# Mutating a minibinder against a pentapeptide repeat protein

The target is a pentapeptide repeat-containing protein from Cyanophyceae.

Target sequence: MSRYIPMPIDELVSRYAQGERIFAGVKITVYDSILDGVDLSGVNLCGSKLEGNWSGVNLSNSWLNGANLQATFINADLTGSSLRGAELAEAEFMGANLQTASLRGAGLGQTLMTDANLSYADLRGAFMEEVGLERADLTRANLEGAIGVEIDYWRNQGCIM

Starting binder: MFDKEVEEHKEKGKKIIERLEKGEITLREFYKQFYEEANKVVLKFAKKYGTSEEAIKELNKVFDRMDAIQDKLIEEYKEKKKKQ

Predicted structure:
């Protein structure tokens, strides 16, 4: 299914402030807004498409299963979030905090995760070909069955394992 | 809690993994389809029990069970591939 329900970012933020948490299947494009420090923790955006610049947003403990996150999430807080089956290919997650996140079966091909915190993340079955993990923290991350991850290469780039 | 829905998800997961076994889909497609079905459980749970902190804790337990189902299906798939 390629159809999404368009939702302006201001509508999401307003409805979130009113206590709504479920926004599955929406398309939200952020071009001109600054989301640094904006609190969307615990939100459900499963199956949604997030485009543009989400840098610095707080999406901790959010539900993003199957979401398309091919966008910019520099320094975003995704601690404890569920990204099961999400599509992150070619996305920018530099400096993002994904500590304890679930990325089971997620698509991370060519995703830039320089300086990202992936400690204790669940990466079982993730597709990680050409992922950029320079100086990323993968302490106690679970990589069982992850595809295309080259451990020796990442250690040479300052990745902590 | 949500036992019927988890059992329904398990049965759907078995059908999806069978397609992977037959070569009809890739492993990546298996994960996408598995989590598309799991998301229906999330939405049904939220409609029935809301989105309070207490409800979210119960939803996490439901996902622990669905993760275990996935792990078992993948393990069985890998064992079948070794026999071929």
């Amino acid at each position: 299914m390629s159809r999404y329900i368009p939702m302006p970012i201001d509508e999401l933020v307003s409805r979130y402030a009113q206590g709504e948490r479920i926004f599955a299947g929406v398309k939200i494009t952020v071009y001109d807004s600054i989301l640094d420090g904006v609190d969307l923790s615990g939100v459900n955006l499963c199956g949604s498409k997030l485009e543009g610049n989400w840098s610095g947003v707080n999406l901790s403990n959010s539900w993003l299963n199957g979401a398309n996150l091919q966008a910019t999430f520099i320094n975003a807080d995704l601690t404890g979030s569920s990204l099961r089956g999400a599509e992150l290919a070619e996305a920018e997650f530099m400096g993002a905090n994904l500590q304890t996140a679930s990325l089971r079966g997620a698509g991370l091909g060519q995703t830039l995760m320089t300086d990202a915190n992936l400690s204790y993340a669940d990466l079982r079955g993730a597709f990680m070909e050409e992922v950029g993990l320079e100086r990323a923290d993968l302490t106690r991350a679970n990589l069982e069955g992850a595809i295309g991850v080259e451990i020796d290469y990442w250690r040479n780039q300052g990745c902590i394992m | 809690m949500f036992d019927k829905e988890v059992e329904e998800h398990k049965e759907k997961g078995k059908k999806i993994i069978e397609r992977l076994e037959k070569g009809e889909i890739t492993l990546r497609e298996f994960y996408k389809q598995f989590y598309e079905e799991a998301n229906k459980v999330v939405l049904k749970f939220a409609k029935k029990y809301g989105t309070s902190e207490e409800a979210i804790k119960e939803l996490n337990k439901v996902f622990d069970r669905m993760d275990a189902i996935q792990d078992k299906l993948i393990e069985e798939y890998k064992e079948k591939k070794k026999k071929q």

All structures and binding effects here are computed predictions, not experimental measurements.

## Methionine in place of Ile17, arginine in place of Ile56

Problem: Are these mutations bad news for binding?

Solution: No, they are predicted to be good news, and this mutant becomes the running best. On binder helix 3, Ile56 only grazes target Trp63, whereas the longer, polar arginine lies against target Asn61 and hydrogen-bonds to it. Position 17, on helix 1, has no lasting target contact before or after. Arginine is the likelier contributor, but neither mutation is tested alone.

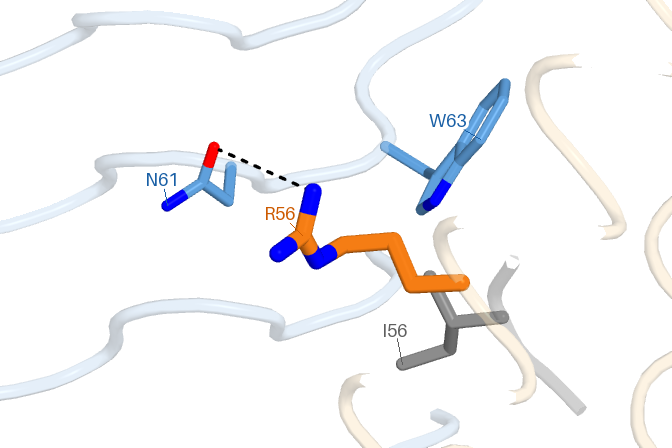
Arginine (orange) in place of Ile56 (gray), with target Asn61 and Trp63 (blue). Only one of the repeated predictions is pictured each time, with dashes for its possible hydrogen bonds; the description keeps to bonds found in a majority of the models.

## Methionine in place of Val42

Problem: Should I prioritize this mutant when choosing binders to make?

Solution: Yes; predicted binding rises, and the mutation is carried forward. On binder helix 2, valine touches target Trp63, while methionine reaches target Asn44 and Cys46. A nonpolar side chain somewhat larger than valine may fill this space better.

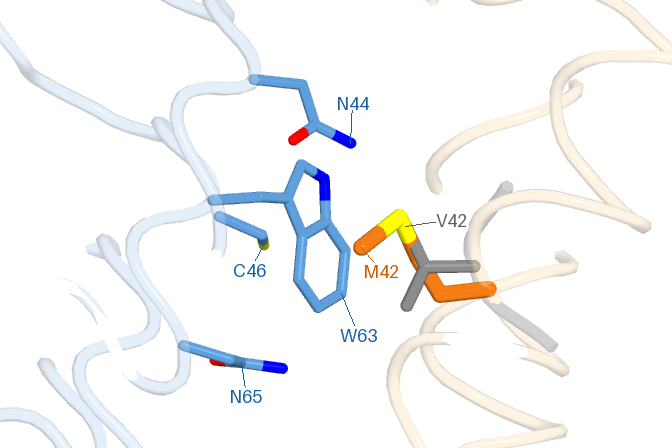
Methionine in place of Val42, with target Asn44, Cys46 and Trp63.

## Tyrosine in place of Asp67

Problem: If you tried this mutation, what would you anticipate for binding?

Solution: A steep predicted decline. Asp67, on binder helix 3, forms salt bridges with target Arg84 and Arg104. The mutant cannot be placed reliably on the target, plausibly because a bulky, neutral ring cannot balance those positive charges.

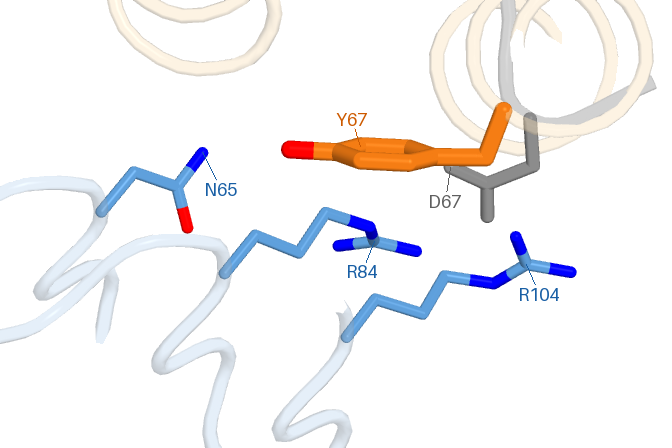
Tyrosine in place of Asp67, overlaid on the earlier pose, with target Arg84 and Arg104.

## Lysine in place of both Arg28 and Tyr31

Problem: If these were the only differences from the running best, would binding remain the same?

Solution: No, it is predicted to decrease sharply. On binder helix 2, Lys28 keeps arginine's salt bridge to target Glu87 and contact with Phe127. Tyr31 lies against target Gly105, Gly125 and Phe127; Lys31 retains Phe127 and hydrogen-bonds to the Gly125 backbone, but loses the packing on the glycines. Glycines leave backbone exposed, which a flat ring probably covers better.

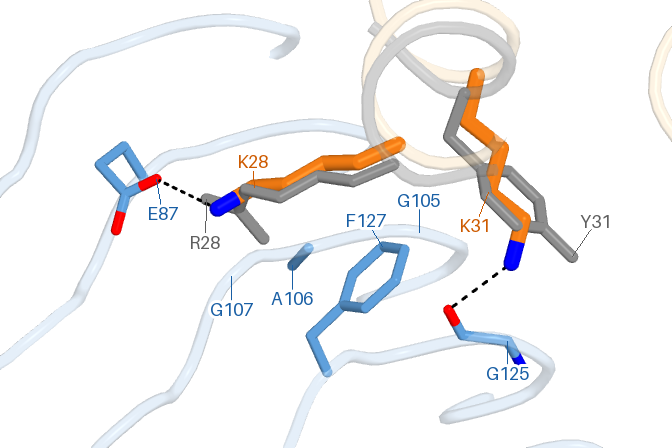
Lysine in place of Arg28 and Tyr31, with target Glu87, Gly105, Gly125 and Phe127.

## Lysine in place of Arg28

Problem: Is this single mutant predicted to bind more strongly?

Solution: No, it appears comparable, and Arg28 stays. Either positive side chain pairs with target Glu87 and rests against Phe127. This points to the loss of binder Tyr31 as the main problem in the preceding mutant.

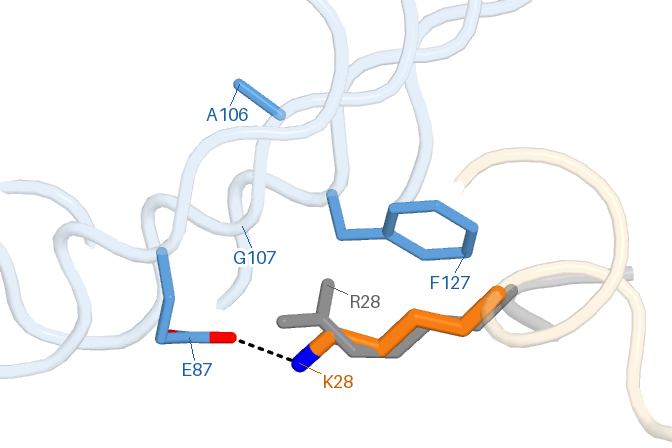
Lysine in place of Arg28, with target Glu87 and Phe127.

## Proline in place of Tyr31, tyrosine in place of Thr51

Problem: For binding, is this mutant an upgrade or a downgrade?

Solution: A predicted downgrade. Binder Pro31 touches target Gly105 and Phe127 but not Gly125, while Tyr51, in a loop, keeps threonine's contacts with target Arg21 and Ile22. Despite new contacts elsewhere, binder Tyr35 leaves target Arg104, and binder Asp71 loses its salt bridge to target Arg124. Proline removes the aromatic ring and may distort helix 2, though the mutations' effects cannot be separated.

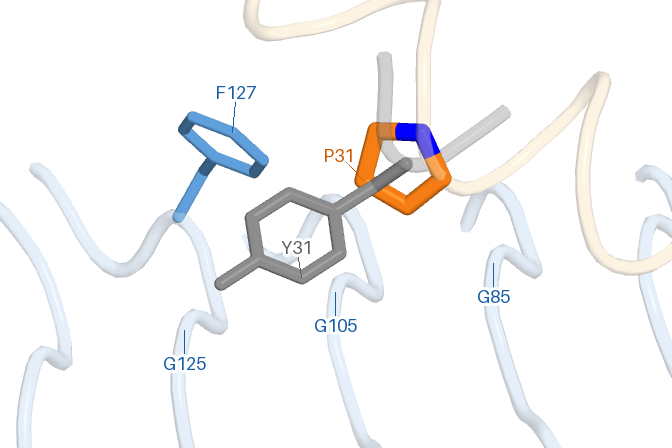
Proline in place of Tyr31, with target Gly105, Gly125 and Phe127.

## Tyrosine in place of Asn39

Problem: May I ask whether this mutation is bad news for binding?

Solution: Yes, the prediction is very bad news. Asn39, on binder helix 2, touches target Cys46 and hydrogen-bonds to the backbone and side chain of target Asn65. Tyrosine sits against target Cys46 and Gly47 without those bonds, suggesting that bulk cannot replace a well-placed amide.

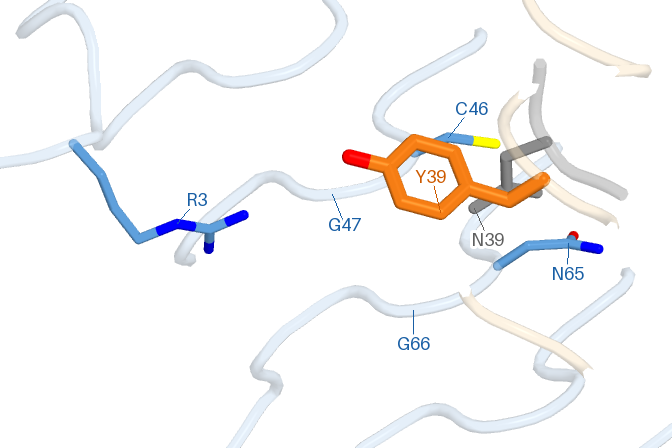
Tyrosine in place of Asn39, with target Cys46, Gly47 and Asn65.

## Asparagine in place of Tyr31, arginine in place of Tyr35

Problem: Does this mutant deserve priority among binders to make?

Solution: No; predicted binding falls greatly, and no dependable bound arrangement emerges. Besides Tyr31, binder helix 2 loses Tyr35, which lies against target Arg84, Gly85 and Arg104. Removing both rings probably costs packing, and the new arginine may repel the target's arginines.

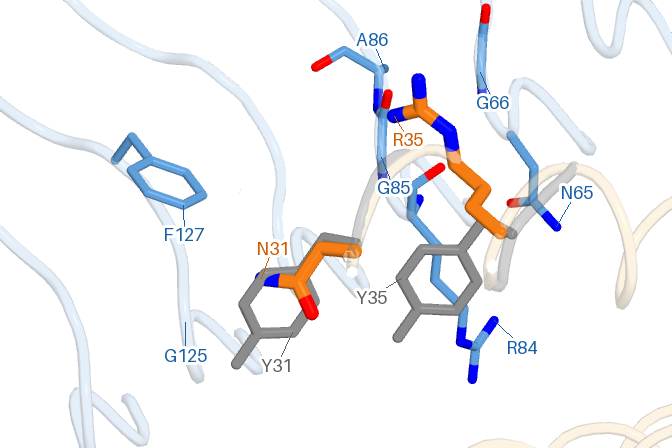
Asparagine in place of Tyr31 and arginine in place of Tyr35, overlaid on the earlier pose, with target Arg84, Gly85 and Phe127.

## Tyrosine in place of both Asn39 and Phe63

Problem: What outcome for binding would you anticipate from this pair?

Solution: A large computed decline. Binder Tyr39 again keeps target Cys46 but loses the hydrogen bonds to Asn65. On binder helix 3, Tyr63 preserves phenylalanine's contacts with target Trp63 and Arg84 and adds its own hydrogen bond to Asn65. That bond apparently cannot make up for replacing binder Asn39.

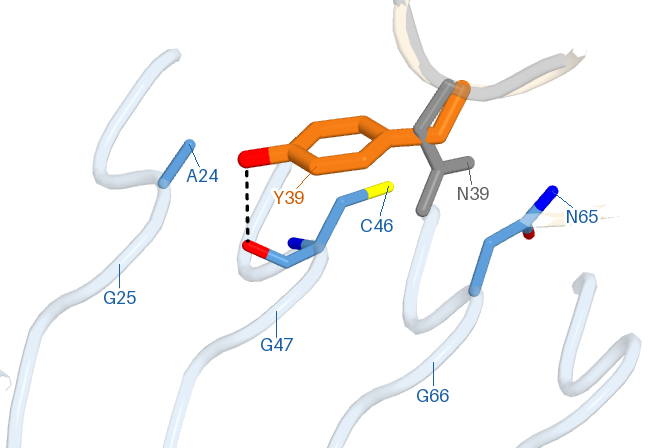
Tyrosine in place of Asn39, with target Cys46 and Asn65.

## Alanine in place of Asp67

Problem: With only this difference from the running best, would binding stay the same?

Solution: No, it is expected to drop steeply. The mutant has no reliable docked position, and alanine cannot form salt bridges with target Arg84 and Arg104. Since small alanine and large tyrosine both fare poorly, the missing carboxylate is a likelier cause than crowding.

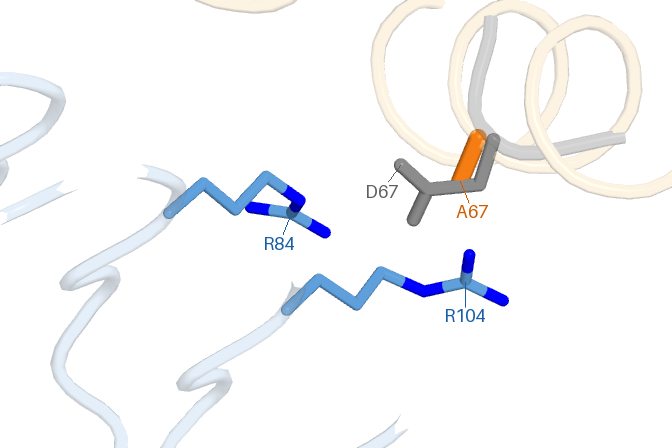
Alanine in place of Asp67, overlaid on the earlier pose, with target Arg84 and Arg104.

## Valine in place of Leu27, phenylalanine in place of Asn39

Problem: Is this mutant predicted to bind more strongly?

Solution: No, it appears to bind far more weakly. On binder helix 2, Leu27 brushes target Phe127 and Ile147, and valine brushes only Phe127. Binder Phe39 meets target Ala24 and Cys46, but its ring cannot keep the hydrogen bonds to Asn65. The resemblance to tyrosine at 39 makes this the likelier cause, although valine is untested alone.

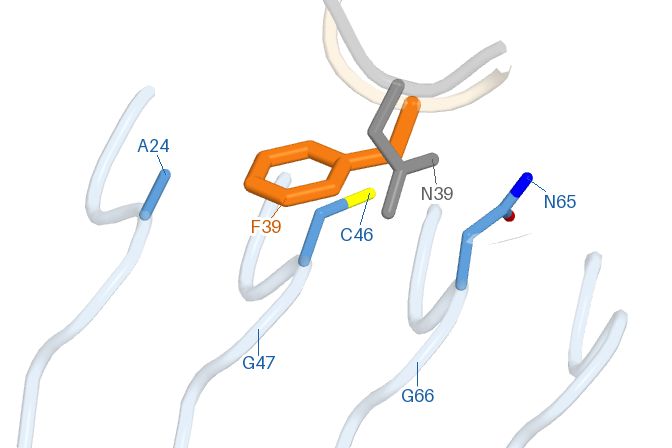
Phenylalanine in place of Asn39, with target Ala24, Cys46 and Asn65.

## Alanine in place of Asn39

Problem: Is this mutation an upgrade or a downgrade for binding?

Solution: A modelled downgrade. Alanine still touches target Cys46 but gives up the hydrogen bonds to Asn65, and binder Met42 shifts from target Asn44 to Trp63. The loss is milder than with aromatic replacements, suggesting that missing bonds hurt and excess bulk adds to the cost.

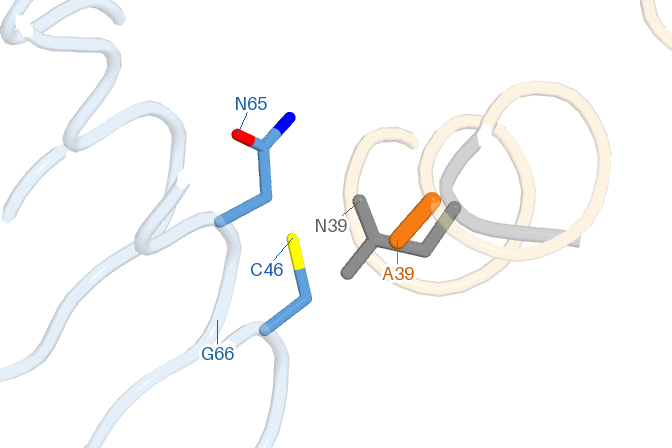
Alanine in place of Asn39, with target Cys46 and Asn65.

## Histidine in place of Tyr35, asparagine in place of Asp67

Problem: Would these mutations be bad news for binding?

Solution: Yes, predicted binding is much weaker. Both new side chains touch only target Arg84, and the salt bridges from position 67 vanish. The binder shifts: its Lys78 pairs with target Glu144, but its Tyr31 leaves target Phe127 and its Asn39 loses the bond to target Asn65's side chain. Asparagine resembles aspartate without the charge, so this fits a need for an acid, though the smaller ring at 35 may also matter.

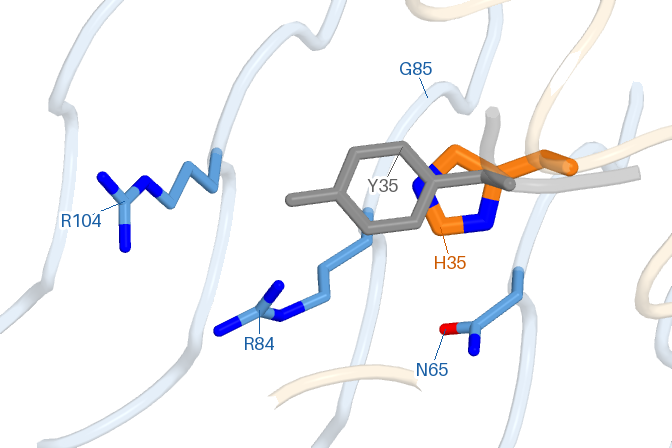
Histidine in place of Tyr35, with target Arg84, Gly85 and Arg104.

## Glutamine in place of Ala46

Problem: Should I prioritize making this mutant?

Solution: Yes; computed binding rises, and it becomes the running best. On binder helix 2, alanine scarcely reaches target Ile22. Glutamine settles against it and hydrogen-bonds to target Asn44, so its length and polar tip probably both help. Meanwhile, binder Met42 trades target Asn44 for Trp63, and binder Arg56 loses a hydrogen bond to target Asn61's backbone.

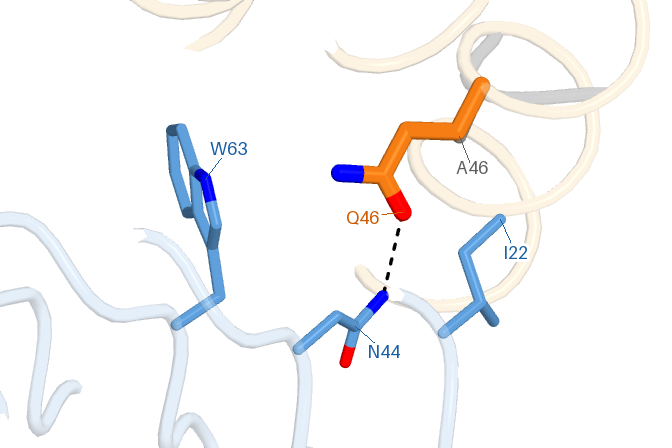
Glutamine in place of Ala46, with target Ile22 and Asn44.

## Methionine in place of Leu59

Problem: If you tried this mutation, how would you expect binding to respond?

Solution: Essentially no change is predicted, so Leu59 stays. From binder helix 3, both side chains lean on target Trp63, whose broad ring seems to accept either similarly sized nonpolar partner.

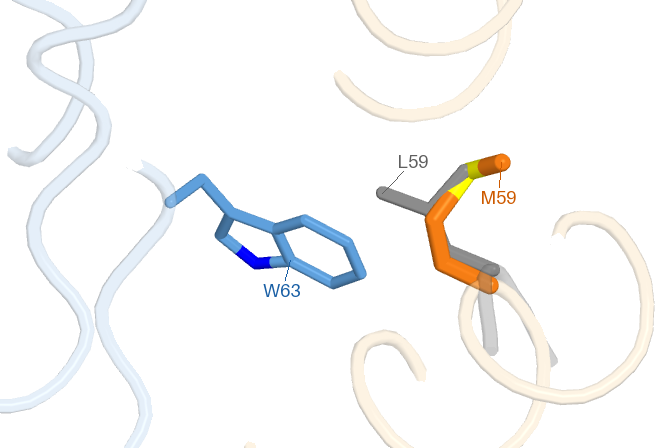
Methionine in place of Leu59, with target Trp63.

## Serine in place of Asp67

Problem: If this were the only change to the running best, would binding hold steady?

Solution: No, it is predicted to decrease. Serine still touches target Arg104 and avoids aspartate's closeness to the negative target Asp122, but forfeits the salt bridges to Arg84 and Arg104. Binder Tyr35 also loses target Gly85, and binder Gln46 loses target Ile22. Attraction to the arginines apparently outweighs the nearby repulsion.

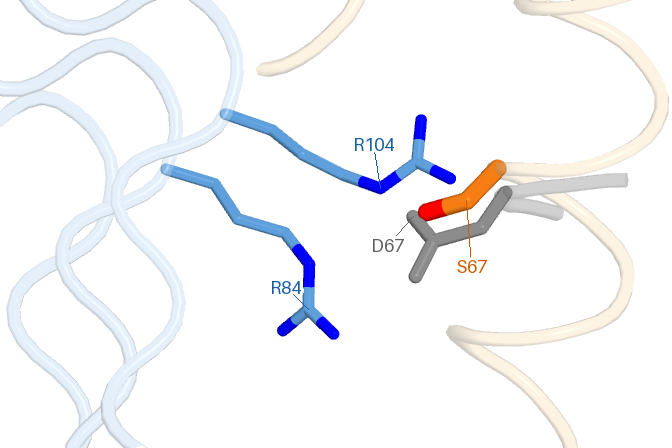
Serine in place of Asp67, with target Arg84 and Arg104.

## Isoleucine in place of Met42

Problem: Is stronger binding predicted for this mutant?

Solution: No, it appears comparable, and Met42 stays. Methionine now touches target Cys46 and Trp63, while isoleucine touches only Trp63, so the Cys46 contact seems dispensable here. Valine also touches target Trp63 in the earlier design, so contacts alone do not explain its poorer showing.

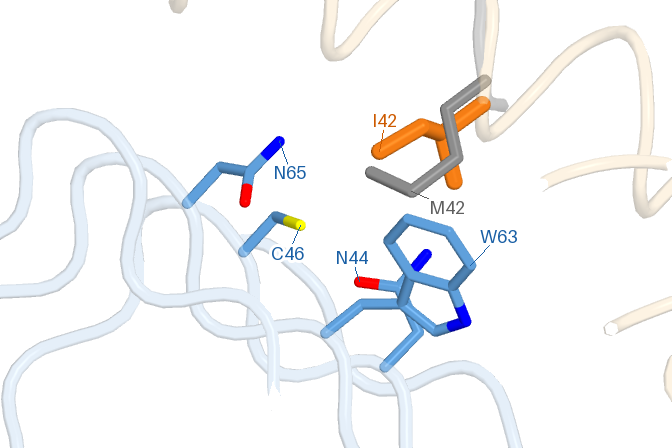
Isoleucine in place of Met42, with target Cys46 and Trp63.

## Lysine in place of Arg28, with Gln46 present

Problem: In the current running best, is this mutation an upgrade or a downgrade?

Solution: Neither; predicted binding moves sideways, and Arg28 stays. Lysine again preserves the salt bridge to target Glu87 and the contact with Phe127, suggesting that either long, positive side chain serves.

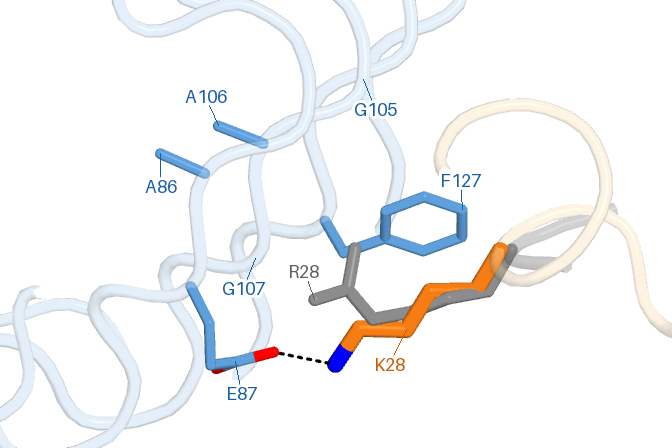
Lysine in place of Arg28, with target Glu87 and Phe127.

## The best design and what the target favors

The best design overall carries methionine in place of Ile17, methionine in place of Val42, glutamine in place of Ala46 and arginine in place of Ile56. It is predicted to bind far better than the starting binder, with a confidently modelled interface.

Final binder: MFDKEVEEHKEKGKKIMERLEKGEITLREFYKQFYEEANKVMLKFQKKYGTSEEARKELNKVFDRMDAIQDKLIEEYKEKKKKQ

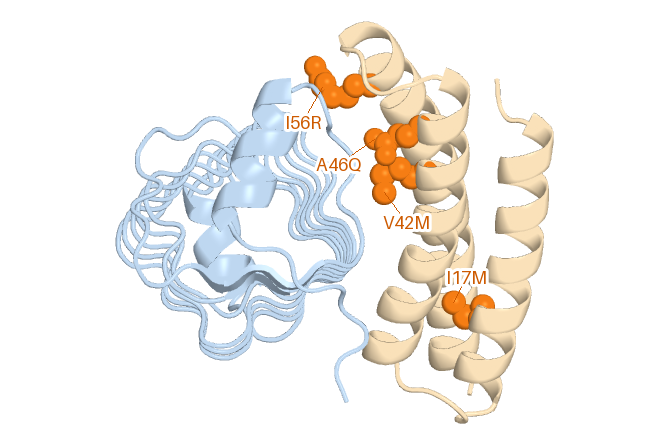
The final complex, with the target pale blue, the binder pale orange and side chains that differ from the start as orange spheres.

The predictions favor a binder that lays helices 2 and 3 across the target's loops. The clearest preferences are aspartate at 67 to pair with target Arg84 and Arg104, asparagine at 39 to hydrogen-bond with target Asn65, and tyrosine at 31 to cover the target's glycines beside Phe127. Binder Tyr35 also looks worth keeping, though it changes only alongside other mutations. Binder Phe63 rests on target Trp63 and Arg84, while binder Gln70 and Asp71 engage the target's arginines; none is tested individually.

Around this core, the predictions favor glutamine at 46, methionine or isoleucine at 42, and probably arginine at 56. Position 28 accepts arginine or lysine opposite target Glu87, and position 59 accepts leucine or methionine against target Trp63. The predictions argue against neutralizing position 67, removing the tyrosine rings at 31 and 35, or exchanging the amide at 39 for alanine or, especially, a bulky aromatic ring.